Side-chain changes in a minibinder for orotate phosphoribosyltransferase

The target is a bacterial orotate phosphoribosyltransferase: MLTKAKVEEILKSCGALWEGHFLFTSGLHGDKYIQCAKVSQYPKYNELFCRELASRFDAGTIDVVLGPAVGGILIAYEMARQLDARAIFTERVDGKMKLRRGMCIEEGENVLIVEDVITTGGTVKELIPIVQESKGNVVGIAAFVNRNKDRVKFDYPVEVLYEGVLEDYKPEDCPLCKKGIPLVKPGSRK

The starting design is a 94-residue minibinder: NRRQRRLLRALEEVVDRIAAMPGEKEYRRLRRAAGRAFRRARFVLRSDDEEKVARARRSGRAYFREEAPKMPPDQKGLFDELFRRLEEVFRAVE

Co-folded model of the target and the binder:
């Protein structure tokens, strides 16, 4: 079993997780900055994470794994390999998520939605109707990270490897400011 | 083992016959059943997790019993053979 502590260790070793004092575009301060793409570039870690997530779903029941381009593509592929399913992905076309390239969901297929990081849940909420419009069945949602302090509510099972340990603060309530830790703007180069 | 491999091959032969049927929409339900049977059979033969294997057997049996009344009459023979082969695999690991 892959523990939260081990997941954190791997995220740090890949440069996917940084601890510090961060200023986000929302104006909030936070203690952690996360970029899951840095994990997925290593097939061994992508496989390890996906194997743990896949183990939490019923074997043989999932026909399709669906992820959003581009952050979800490698995750969808490896999840599908672990589940003996096929992998598909959506692309954003004119602001709307769509299946392209002949990718489709057949009526009655069981679909697992995957994502690298759940933030607002907006991406998952965009994928659910795509499955339902094809008369497929969403059977669950899996992600590497849930960034929300409170878990976003969905009508489906949710499995996440790393959650509940990220803290965001209003500037006036930030304990990192009180400690005098320098504030850094992640990705501030532009 | 040798018996388990033989049972999986027998199931796979039925799965392959179903996959070869012409008519994309007409045999959709039957092809889905074949795919789910094969994936479950492979899982239960390869896993050493007794609880997950038992769960896969129960949910597999439940699925096939739920789908049986939905099969068109001309497909019921193959559906029943598919389920029979899957059941043989399940019993081999019990």
């Amino acid at each position: 079993m892959l523990t939260k502590a081990k997941v954190e260790e791997i995220l740090k070793s890949c440069g996917a997780l940084w601890e510090g004092h961060f200023l986000f575009t929302s104006g909030l301060h936070g203690d952690k900055y996360i970029q899951c793409a840095k994990v997925s570039q290593y097939p061994k870690y992508n496989e390890l994470f996906c194997r743990e997530l896949a183990s939490r779903f019923d074997a043989g029941t999932i026909d399709v794994v669906l992820g959003p381009a581009v952050g979800g593509i490698l995750i969808a592929y490896e999840m599908a390999r672990q589940l003996d399913a096929r992998a598909i992905f959506t692309e954003r076309v004119d602001g709307k998520m769509k299946l392209r390239r002949g990718m489709c969901i057949e009526e009655g297929e069981n679909v697992l939605i995957v994502e690298d990081v759940i933030t607002t849940g907006g991406t998952v909420k965009e994928l659910i109707p795509i499955v339902q419009e094809s008369k497929g069945n969403v059977v669950g949602i899996a992600a590497f990270v849930n960034r929300n302090k409170d878990r976003v509510k969905f009508d489906y099972p949710v499995e996440v490897l790393y959650e509940g340990v990220l803290e965001d603060y209003k500037p006036e309530d930030c304990p990192l400011c009180k400690k005098g830790i320098p504030l850094v703007k992640p990705g501030s180069r532009k | 083992n040798r018996r388990q491999r033989r049972l999986l091959r027998a199931l796979e032969e039925v799965v392959d016959r179903i996959a070869a049927m012409p008519g994309e929409k007409e045999y959709r339900r039957l092809r889905r059943a074949a795919g789910r049977a094969f994936r479950r059979a492979r899982f239960v033969l390869r896993s050493d997790d007794e609880e997950k294997v038992a769960r896969a057997r129960r949910s597999g049996r439940a699925y096939f019993r739920e789908e049986a009344p939905k099969m068109p009459p001309d497909q019921k023979g193959l559906f029943d053979e598919l389920f029979r082969r899957l059941e043989e695999v399940f019993r081999a690991v019990e």

The site is an acidic surface made mostly of loops. One target loop runs from D58 to D63, another carries D84, and a third spans E106 to E109, while S55 sits on a helix. Every structure and every verdict on binding here comes from prediction, not measurement.

The binder faces this site with helices 2 and 3. On helix 2, R36 and R39 form salt bridges with target D63, R42 pairs with target D84, F43 rests on target A59, and R32 reaches target E107 and G108. On helix 3, K52 hydrogen-bonds to the backbone of target S55, and R55 pairs with target D58. Each trial mutates the best binder so far, called the reference, and is compared with it.

Trial 1 makes R42Y on helix 2, and the variant underperforms by a wide margin in silico. The arginine forms a salt bridge with target D84, whereas with tyrosine the binder cannot be placed reliably. A neutral ring is probably a poor substitute for a positive charge opposite this aspartate.

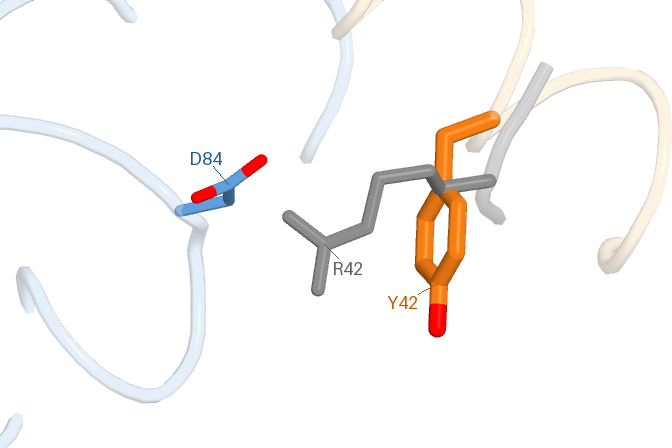
R42Y beside target D84, with the old side chain in gray, the new one in orange and the target in blue. These views use one predicted model apiece and draw its polar contacts as dashes; some don't hold up in repeat predictions, and the text doesn't count them.

Trial 2, S59L on helix 3, is computed to be highly favorable and becomes the reference. Serine has no consistent contact with the target, while leucine lies against target D58. Binder R39 also gains contact with target G60 and hydrogen bonds to the backbone of G60 and I62. The larger side chain may fill a gap and help seat the neighboring helix.

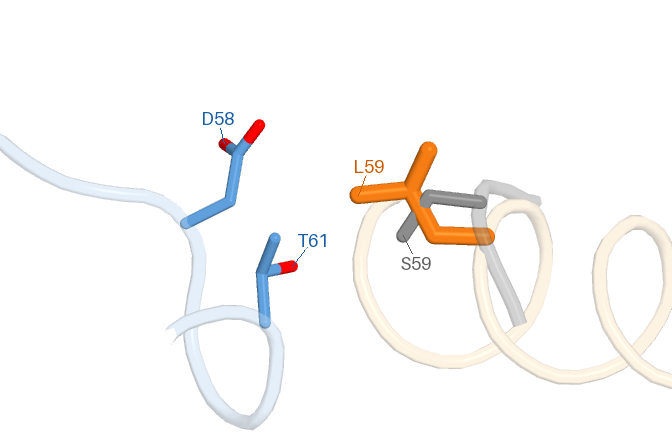
S59L with target D58 and T61.

In trial 3, R39L on helix 2 is predicted to be severely damaging. The arginine bonds to the backbone of target G60 and I62, pairs with D63 and touches G60 and D84. Leucine can supply neither the charge nor the side-chain hydrogen bonds, which likely explains why no convincing complex emerges.

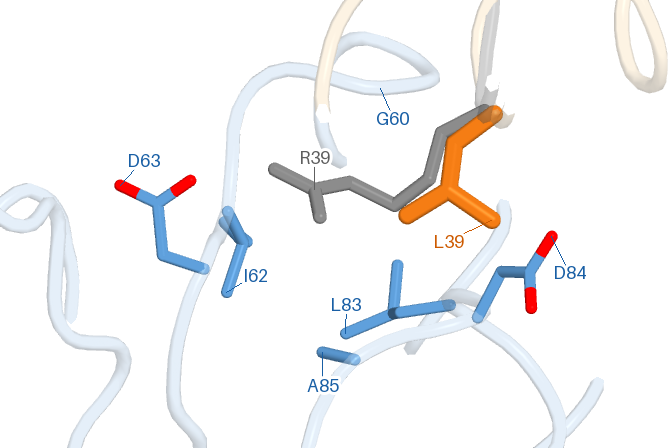
R39L laid onto the reference pose, with target residues including G60, I62, D63 and D84.

Trial 4 combines R32I and F38L on helix 2, and the pair outperforms the reference in silico. Isoleucine gives up the arginine's hydrogen bond to the backbone of target E107 but still sits against G108 and E109. Binder position 38 has no lasting target contact with either side chain. Elsewhere, binder R31 gains a salt bridge to target E106, and R39 now presses against target D63. The change at 32 is the more direct one, but the credit cannot be divided. Both mutations are carried forward.

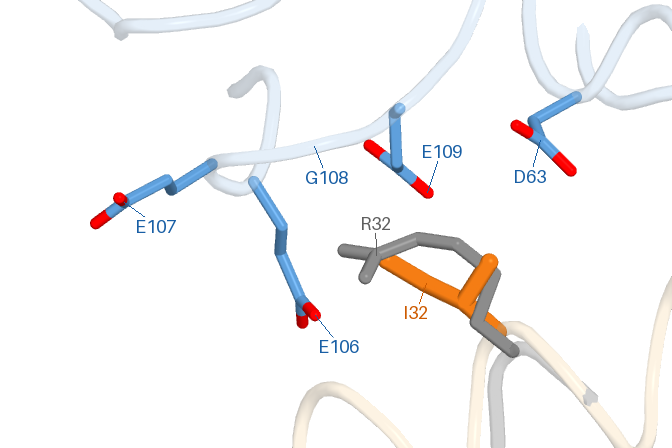
R32I with target D63 and the E106 to E109 loop.

Trial 5 brings together R36Y and R42N on helix 2, with a strongly unfavorable computed result. In the reference, R36 pairs with target D63 and bonds to the backbone of G108, while R42 pairs with target D84. The variant lacks both charges and has no dependable position on the target. Either mutation could be responsible, or both.

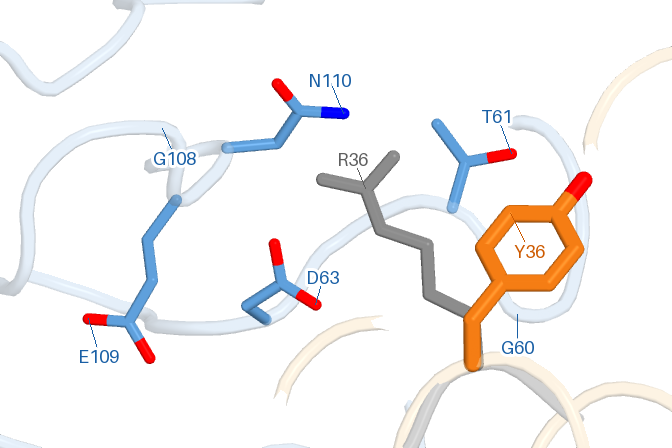
R36Y from trial 5 laid onto the reference pose, near target D63 and G108.

Trial 6 pairs R28S with R36Y, again on helix 2, and falls far short of the reference in silico. Binder R28 normally lies along target E107 and bonds to its backbone. With both that arginine and R36 replaced, the prediction settles on no clear arrangement. Suspicion falls on R36Y, which is shared with trial 5, though neither trial isolates it.

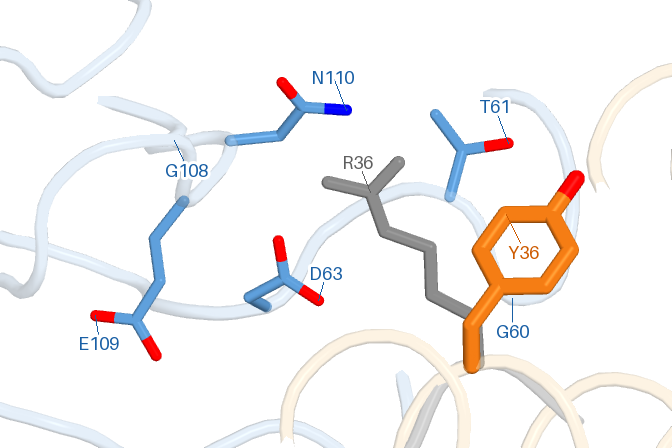
R36Y from trial 6 laid onto the reference pose, near target D63, G108 and E109.

Trial 7 makes R36H alone, which is predicted to be very damaging. The binder again lacks a reliable placement, so a change at this position is enough by itself. Histidine is shorter than arginine and mostly neutral, and probably cannot reproduce its link between target D63 and the G108 backbone.

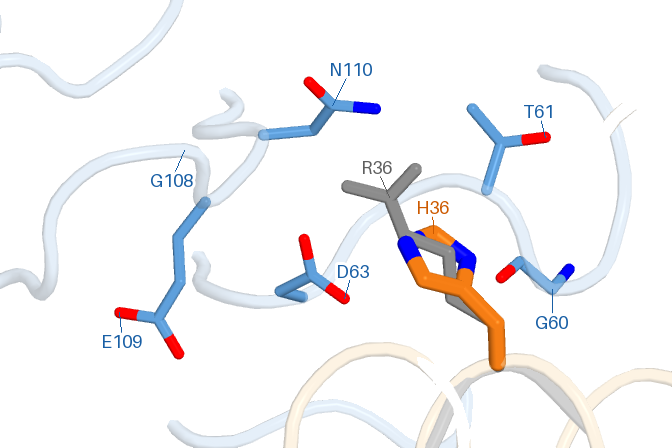
R36H laid onto the reference pose, near target D63 and G108.

With R28K on helix 2, trial 8 underperforms in silico. Lysine stays against target E107 and forms a salt bridge with it, but the backbone hydrogen bond goes, as does the bridge between binder R31 and target E106. The new charge pair apparently does not make up for what is disturbed around it.

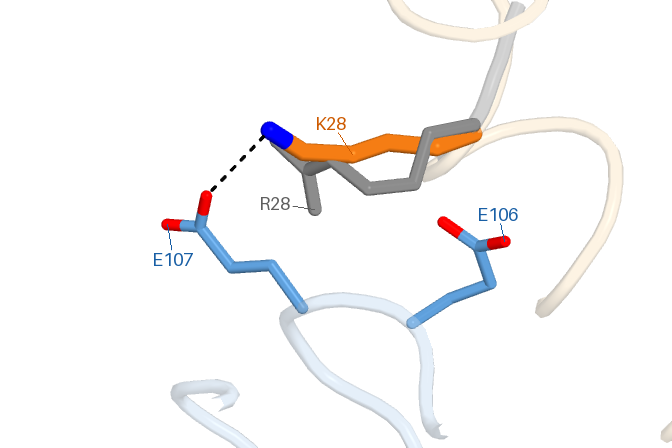
R28K with target E106 and E107.

Trial 9 makes the same substitution farther along the helix, R39K, and it is computed to be highly unfavorable. The charge remains, yet no trustworthy complex results. Taken with R39L, this suggests a need for arginine's broad guanidinium group, which can engage target D63 and the backbone of G60 and I62 at once.

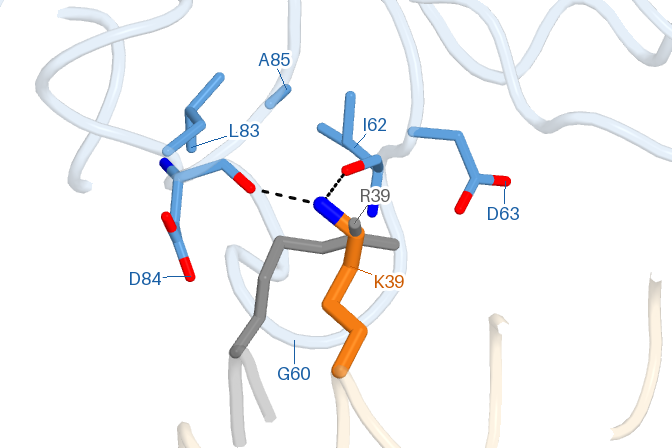
R39K with target residues including G60, I62, D63 and D84.

K52H, on helix 3, is predicted to do severe damage in trial 10. Lysine donates a hydrogen bond to the backbone of target S55, and the histidine variant has no well-defined docking position. Shorter reach or lost charge may be the cause, although this modest contact does not fully explain so large an effect.

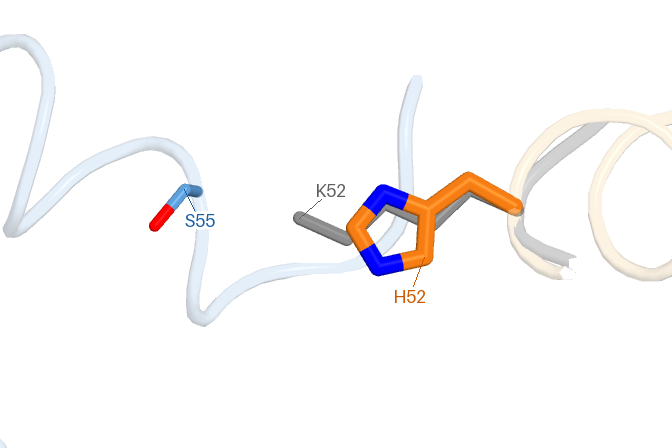
K52H laid onto the reference pose, beside target S55.

Trial 11 tries R28H on helix 2, which is predicted to be tolerated, with about the same result as the reference. Histidine loses the backbone hydrogen bond but still leans on target E107, so that bond appears dispensable. Unlike lysine, it leaves the salt bridge from binder R31 to target E106 intact, which may account for the difference. The reference keeps R28.

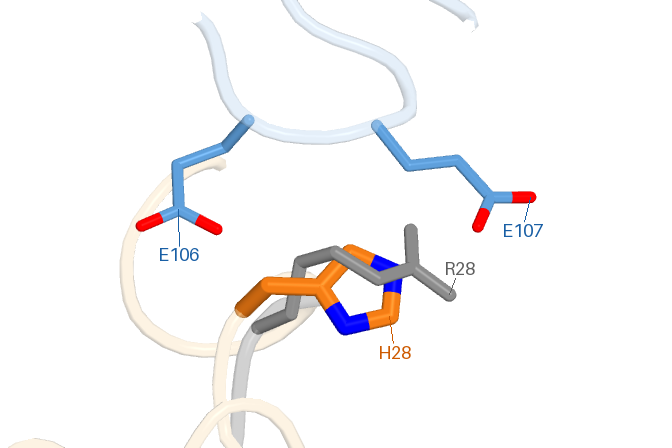
R28H with target E106 and E107.

In trial 12, I32S on helix 2 underperforms badly in silico. Isoleucine covers target G108 and E109, and with serine the binder's placement becomes uncertain. Both arginine and isoleucine offer this loop a sizable hydrocarbon surface, which a small polar side chain presumably cannot match.

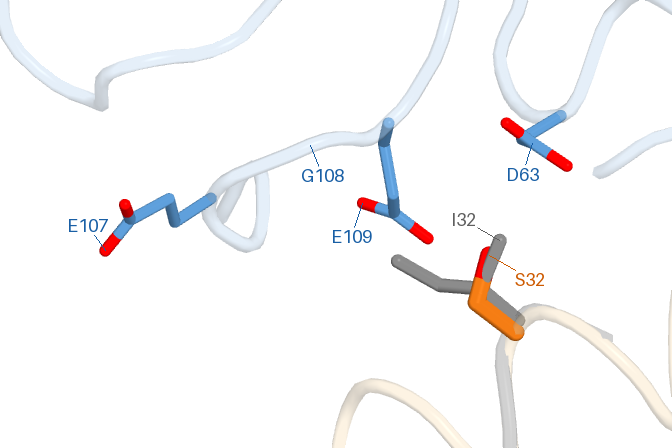
I32S laid onto the reference pose, with target D63, E107, G108 and E109.

Trial 13 introduces F43I on helix 2 and is computed to be strongly unfavorable. The phenyl ring rests on target A59, while the isoleucine variant yields no credible complex. Being hydrophobic seems insufficient here, and the ring's reach or flat shape probably matters.

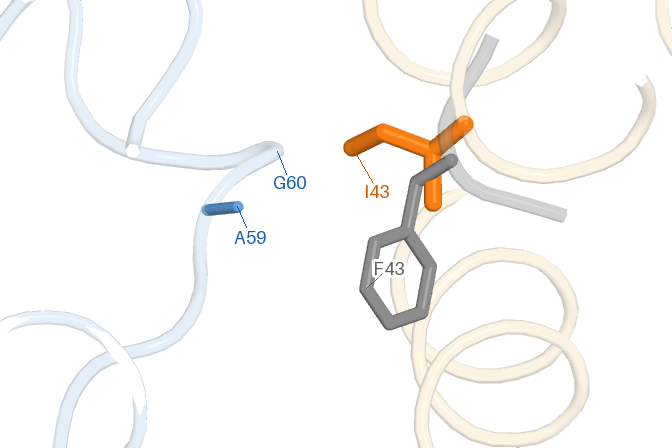
F43I with target A59 and G60.

Trial 14, R40F on helix 2, is predicted to be advantageous and is carried into the reference. The arginine touches target G60 and hydrogen-bonds to T61, whereas phenylalanine spreads across A59, G60 and T61. Small residues leave a loop's backbone accessible, which can suit a flat ring. The broader packing seems to outweigh the loss of both the T61 bond and the bond from binder R36 to the target G108 backbone.

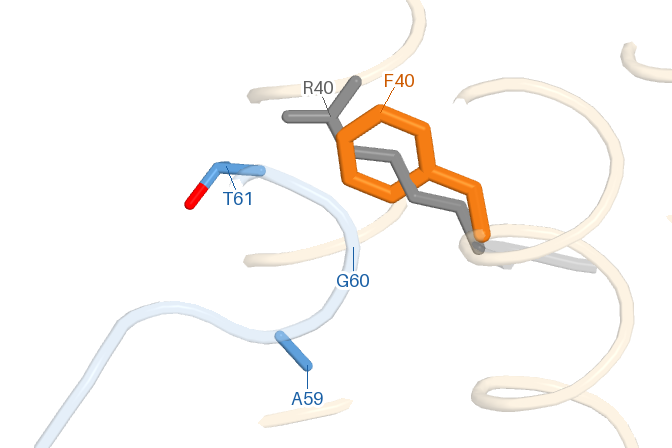
R40F with target A59, G60 and T61.

Trial 15 combines L59I on helix 3 with D74E on helix 4, and the pair is computed to be roughly neutral. Isoleucine meets target D58 as leucine does, and binder position 74 has no persistent target contact before or after. Binder R36 regains its bond to the target G108 backbone without evident benefit. Neither mutation is kept.

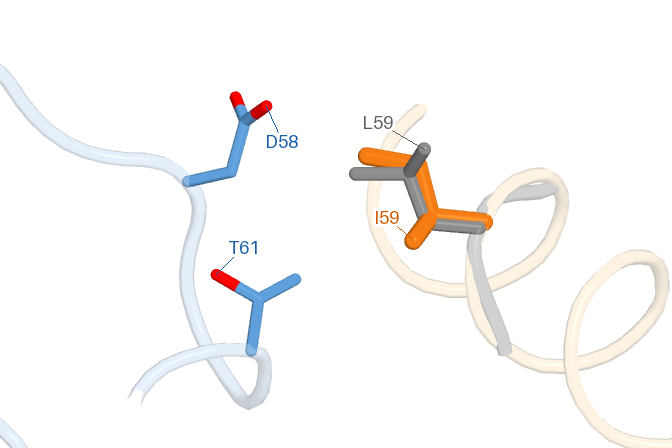
L59I with target D58 and T61.

The best design is the one from trial 14, which carries R32I, F38L, R40F and S59L and far outperforms the start in silico: NRRQRRLLRALEEVVDRIAAMPGEKEYRRLRIAAGRALRFARFVLRSDDEEKVARARRLGRAYFREEAPKMPPDQKGLFDELFRRLEEVFRAVE

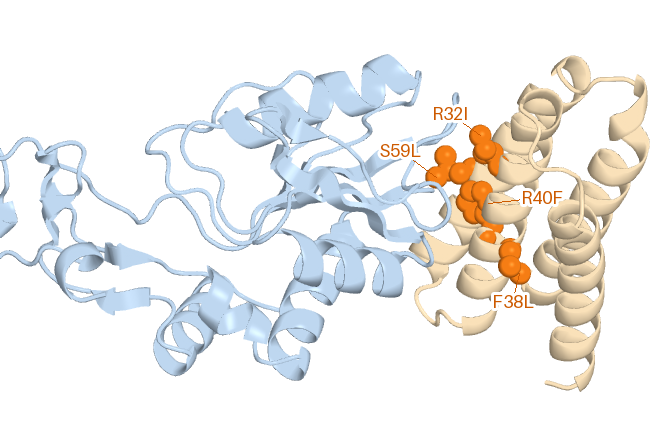
The whole final complex, with the target in pale blue, the binder in pale orange and the side chains that differ from the start as orange spheres.

Against this target, the predictions favor arginines facing the acidic loops. Binder R36 and R39 pair with target D63, and R42 with target D84. At 39, where the side chain also bonds to the target backbone, even lysine is no replacement. Lysine is strongly preferred to histidine at binder position 52, beside target S55. Binder R31 and R55 add salt bridges to target E106 and D58, though neither position is varied here.

Around those charges, the predictions favor substantial nonpolar side chains: phenylalanines at binder positions 40 and 43 over the target's A59 to T61 stretch, isoleucine at 32 against target G108 and E109, and leucine, or apparently isoleucine, at 59 against target D58. Position 28 accepts arginine or histidine more readily than lysine. The changes to avoid are replacing the arginines at 36, 39 or 42, putting histidine at 52, using a small polar residue at 32 or 59, and trading the ring at 43 for a shorter branched side chain.